Mutating a minibinder against a Pyrobaculum NurA domain-containing protein

The starting design is a 65-residue minibinder: SDEIQLDIPGGKAPVTFEFDIDDVDPKLIRKLIVNAIKNLKKSGEVDDESFDDVIDQIDDFLESR

Its target is a NurA domain-containing protein from Pyrobaculum, possibly a single domain of it: MRDLLSQLLRFAELEYTLRKLEVPEALRKLVVPCESEDKPDYYAVDSGYVVQKIGSFDVLIQSIVAVGREVRRRFLIKKVVEDVHTEARRREIRFAESIDADIVLVDGPLTPYVGVTRVIGVSKDPRLVRYGPRIEDDATRDLFVRLSKRWGEREVAGALLASVPAGSYLLPVDIGGLRGTFFKSEWVLYVEFPKNLSADALCALFKRYPVRLRVAHHLAKIGREYVKSVRAVLSSLMGASLHFRDIL

All structures and binding outcomes here are computed, not measured.

The binder's second strand pairs with a target strand, Thr16 and Glu18 making backbone hydrogen bonds to target Arg73, Phe75 and Ile77. Glu18 also forms salt bridges with target Arg74, Lys78 and Arg91, while binder Glu3 and Glu45 pair with Arg74 and Arg73, respectively. The binder's first helix rests Leu28, Leu32 and Ala36 on a largely hydrophobic surface. Each candidate is made from and compared with the template, the best design so far.

A13S/E18I/L32K/E45K is predicted to weaken binding greatly. No reliable pose emerges, so only the old contacts offer clues. Two acidic partners for the target's basic residues disappear, and a lysine replaces the leucine lying against nonpolar target Ile77 and Val230.

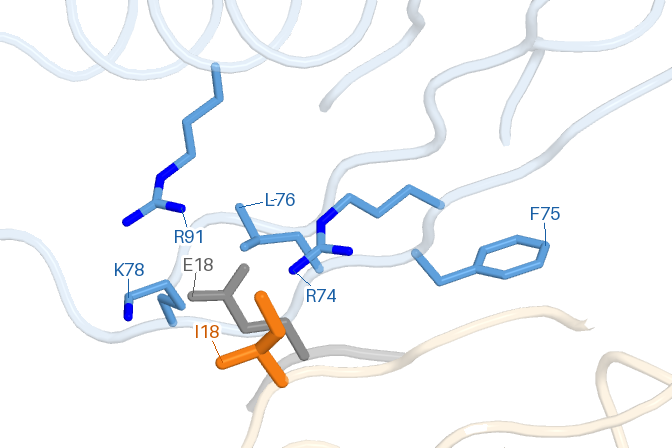
E18I overlaid on the template's pose, with the old side chain gray, the new one orange, and target residues including Arg74, Lys78 and Arg91 blue. Throughout, dashed lines are the polar contacts of just the one model drawn; the text goes by what most predictions agree on, which may be fewer bonds.

With E3V/P14G/E18R/L40F, predicted affinity falls sharply. The binder cannot be placed with confidence. Both glutamates that paired with target Arg74 are gone, and an arginine at binder position 18 would probably be repelled there.

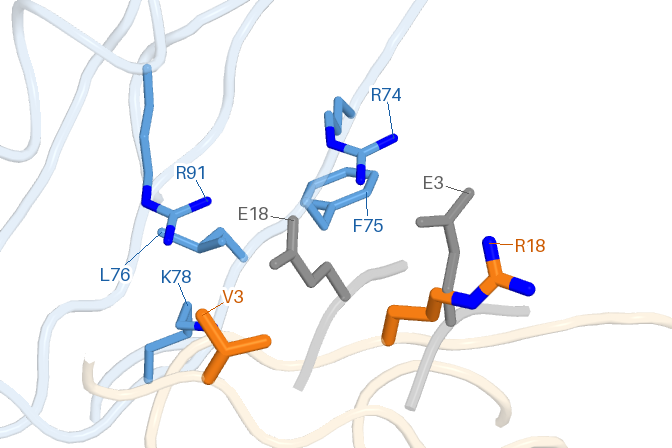
E18R and E3V overlaid on the template's pose, near target Arg74, Lys78 and Arg91.

E3F/E18A/F19E/N39H also brings a large decrease in predicted affinity, with no dependable pose. The same salt bridges are removed, and binder Phe19, which grazed target Ile77, takes on a charge that seems ill suited to that neighbor.

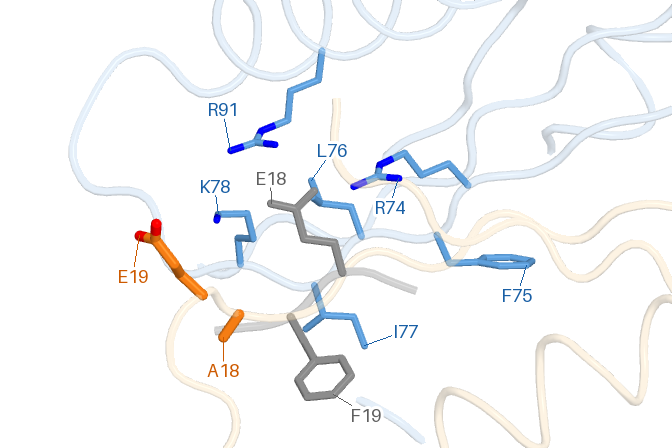
E18A and F19E overlaid on the template's pose, with target Arg74, Ile77 and Arg91.

V15I/N35R/A36I is predicted to strengthen binding and becomes the template. Binder Ile15 keeps the valine's contacts. Arg35 preserves the hydrogen bond to target Ser229 and adds packing against it and Val233. Binder Ile36 reaches target Phe75 as well as Tyr226, and binder Phe19 settles onto target Ile77. The larger side chains plausibly fill the interface better, though their contributions cannot be separated.

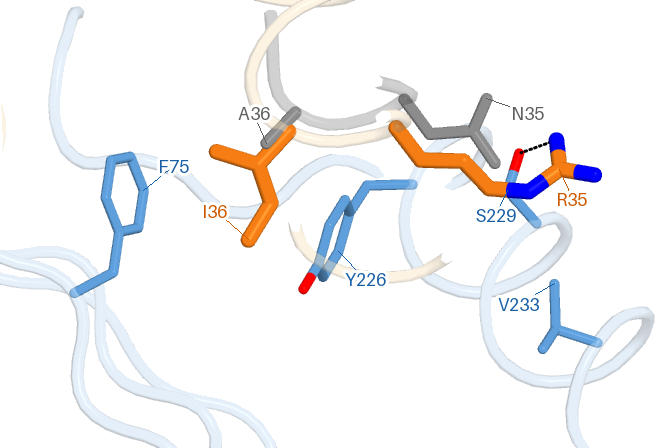
N35R and A36I beside target Phe75, Tyr226, Ser229 and Val233.

A13L/N39K/L40M lowers predicted affinity steeply. In the template, Ala13 touches target Glu70 and Arg72, Leu40 lies on target Arg73 and Phe75, and Asn39 has no lasting partner. Leucine may be too bulky at position 13, but without a trustworthy pose that is conjecture.

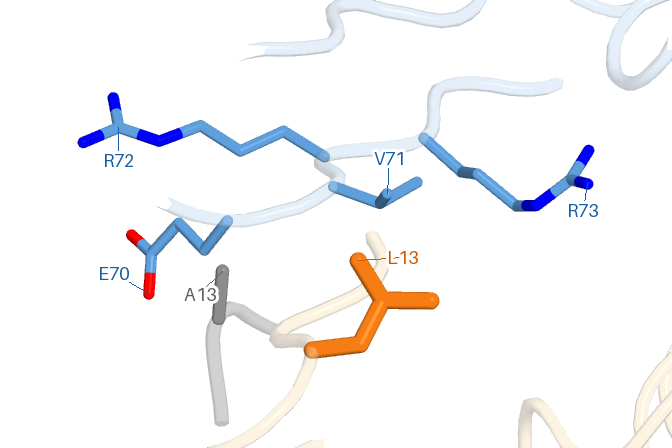
A13L overlaid on the template's pose, beside target Glu70 through Arg73.

For I4F/A13L/I21L/I29M, the prediction is much weaker binding, again without a settled pose. Binder Ile4 and Ile29 had no stable target contact, and Ile21 only brushed target Ile77 and Lys79. The cause could be the loss of Ala13 or disturbed packing within the binder.

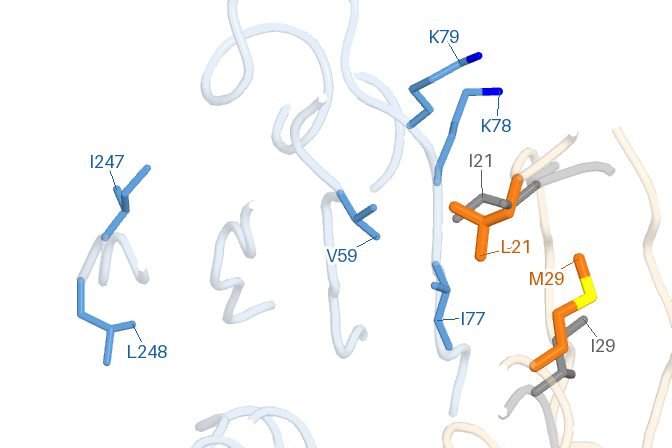
I21L and I29M with target Val59, Ile77, Lys79 and Ile247.

P14Q/T16W/E18K/L40W is expected to weaken binding severely. Its placement is unresolved. Binder Lys18 would bring positive charge to target Arg74 and Arg91, and the two tryptophans may crowd the target strand around Arg73 and Phe75.

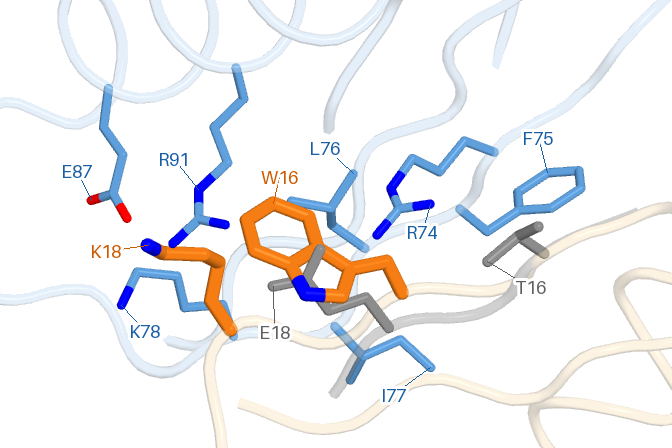
E18K and T16W overlaid on the template's pose, with target Arg74, Leu76, Glu87 and Arg91.

Under P14A/E18S/K31E, predicted affinity decreases. Binder Ser18 merely rests against target Lys78, without the glutamate's salt bridges or backbone bonds, while Glu31 still touches target Val233. The pose shifts so that binder Ala14 makes the backbone bonds to target Arg73 and Phe75. This suggests that Glu18 helps hold the strands in register, although removing the proline also frees a backbone NH for a different pairing.

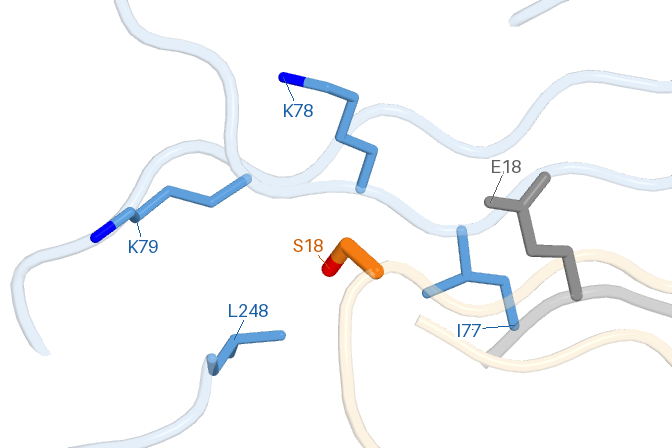
E18S near target Ile77, Lys78 and Lys79, with the template overlaid on the new pose.

A13L/K31L/L32V/I36V is predicted to weaken binding. The binder moves, Leu13 loses the alanine's contacts, and the shorter Val32 keeps target Ile77 but no longer reaches Val230. Binder positions 31 and 36 retain their partners. Thinner packing is a likely explanation.

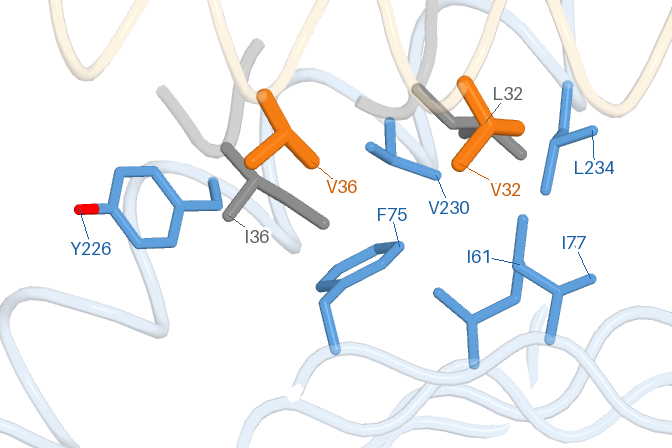
L32V and I36V with target Phe75, Ile77, Tyr226 and Val230.

G11Q/A13L/L28E reduces predicted affinity. Binder Leu28 lay on target Val233, Leu234 and Leu237, whereas Glu28 sits against target Ile54 in an altered pose. New backbone bonds form, but binder Leu32 leaves target Ile77 and Val230. Burying a carboxylate is costly, which may drive the helix off this patch.

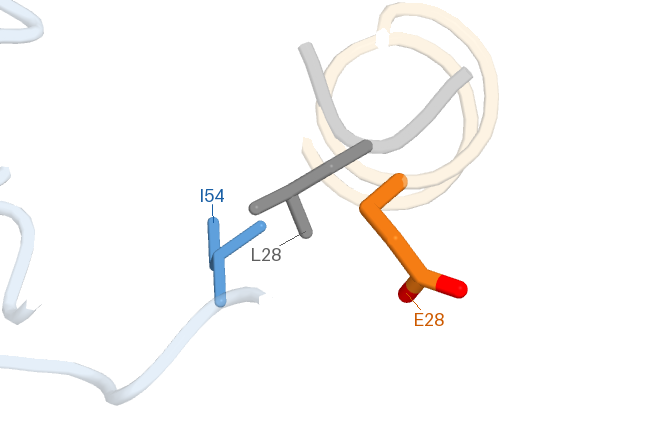
L28E beside target Ile54, with the template overlaid on the new pose.

E18I/L32I/E45Y gives weaker predicted binding. Binder Ile18 maintains the strand pairing, yet the salt bridges from positions 3, 18 and 45 all vanish. Ile32 trades target Ile77 and Val230 for target Ile61. A new hydrogen bond from binder Tyr45 to the backbone of target Val71 apparently does not compensate.

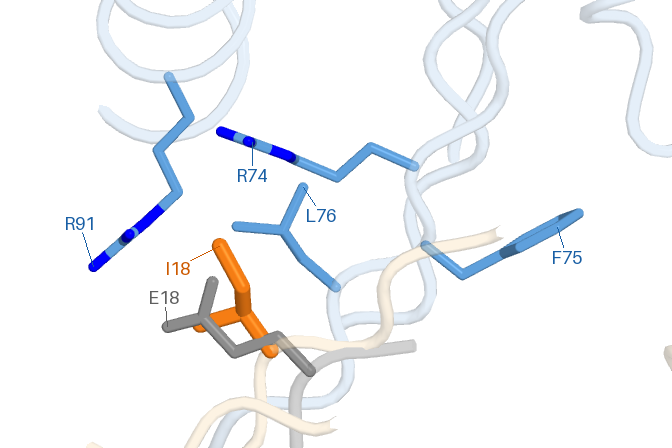
E18I with target Arg74, Phe75, Leu76 and Arg91.

With F17R/D20Y/K31V/L32I, predicted affinity drops heavily, and no credible pose remains. Binder Phe17 had lain against target Phe75, and Asp20 had formed a salt bridge with target Lys78. Giving up both an aromatic contact and a charge pair may undo the strand's attachment.

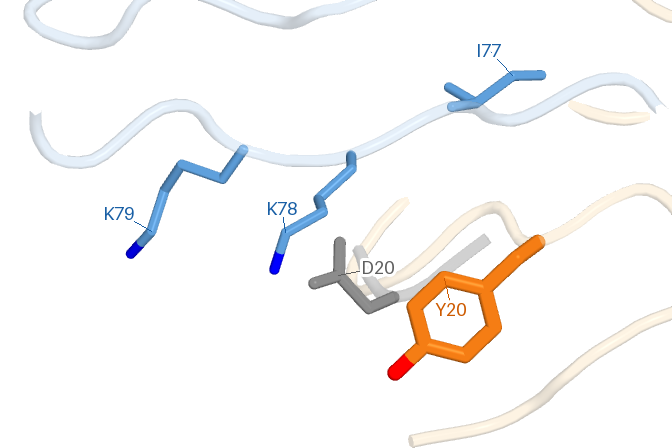
D20Y overlaid on the template's pose, beside target Ile77, Lys78 and Lys79.

A13V/D20E/I21Y is predicted to weaken binding greatly, leaving the pose uncertain. Binder position 20 keeps its charge, so the old salt bridge to target Lys78 offers no simple explanation. All three mutations enlarge loop residues flanking the paired strand, where room may be limited.

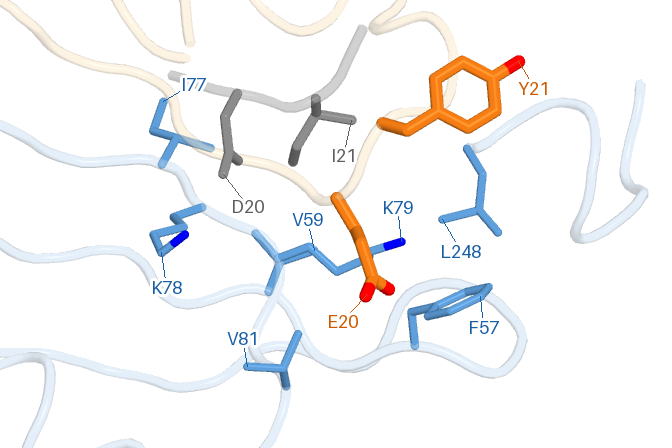
D20E and I21Y overlaid on the template's pose, with target Phe57, Ile77, Lys78 and Lys79.

Q5E/K31L/N39K/L40M increases predicted affinity greatly and is carried forward as the template. Where binder Lys31 touched only target Val233, leucine also meets Leu234 and Phe244, a good match for a nonpolar side chain. Binder Lys39 hydrogen-bonds to the backbone of target Lys221 and leans on Ile222. Met40 keeps the leucine's partners, and Glu5 has no persistent target contact.

The pose shifts too, bringing binder Asp23 to target Lys79 and binder Asp25 to target Ile247, at the cost of some packing by binder Phe19, Asp20 and Leu28. K31L, N39K and L40M all appeared earlier in losing candidates that carried A13L. That casts suspicion on A13L, but does not isolate the source of this gain.

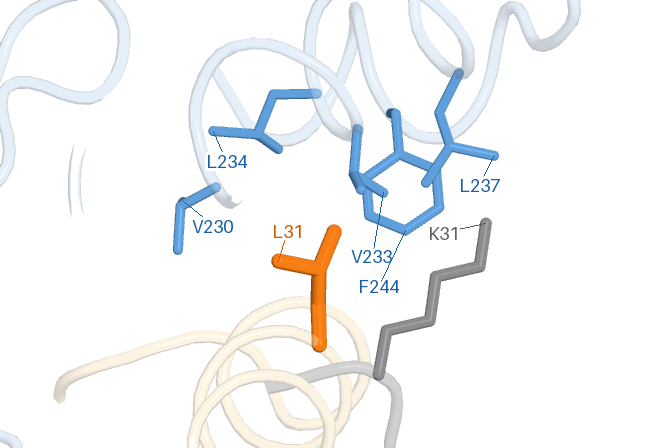
K31L among target Val230, Val233, Leu234, Leu237 and Phe244.

G11K/P26D/I33M/R35N leads to a large fall in predicted affinity. Binder Asn35 gains a hydrogen bond to target Ser229 but loses Val233, and Met33 only skims target Ile77, where isoleucine had packed. Binder Asp23 loses its bond to target Lys79, and binder Leu28 leaves target Phe57. Positions 11 and 26 stay out of steady contact. Looser helix packing may contribute, though the contacts hardly explain so large a drop.

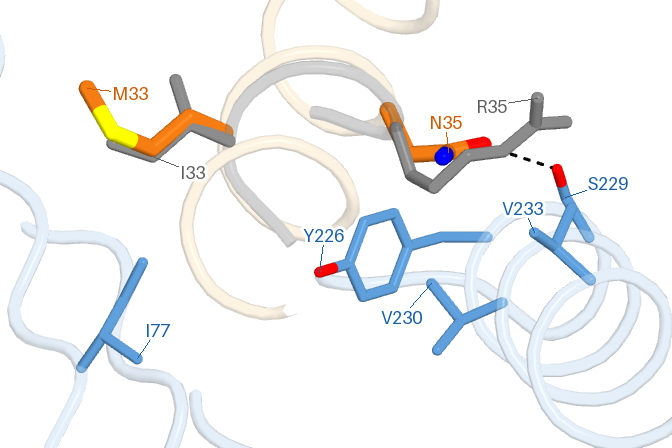
R35N and I33M with target Ile77, Tyr226, Ser229 and Val233.

The best design overall carries Q5E/V15I/K31L/N35R/A36I/N39K/L40M and is predicted to bind far more strongly than the start: SDEIELDIPGGKAPITFEFDIDDVDPKLIRLLIVRIIKKMKKSGEVDDESFDDVIDQIDDFLESR

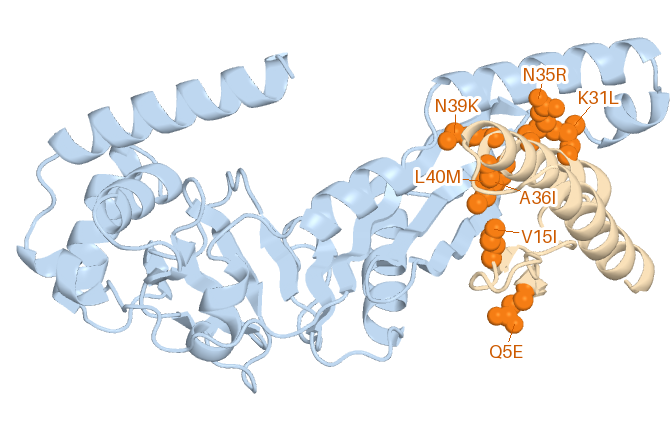
The final complex, with the target pale blue, the binder pale orange and side chains that differ from the start as orange spheres.

The predictions favor a binder that pairs a strand with target Arg73 through Ile77 and meets the nearby arginines with acids. Binder Thr16 and Glu18 supply the backbone bonds, Phe17 covers target Phe75, and binder Glu3, Glu18 and Glu45 supply the salt bridges. On the binder helix, they favor leucines at 28, 31 and 32 and isoleucines at 33 and 36, covering nonpolar target residues such as Phe75, Ile77, Val230 and Phe244. Long side chains suit the remaining helix contacts, with Arg35 lying across target Tyr226 and Val233, and Lys39 reaching the target backbone.

The predictions disfavor replacing binder Glu18 or Leu32, putting charge at 17 or 28, and enlarging Ala13 or Asp20. Every candidate that does so loses predicted affinity, though always alongside other mutations, so each warning remains an inference.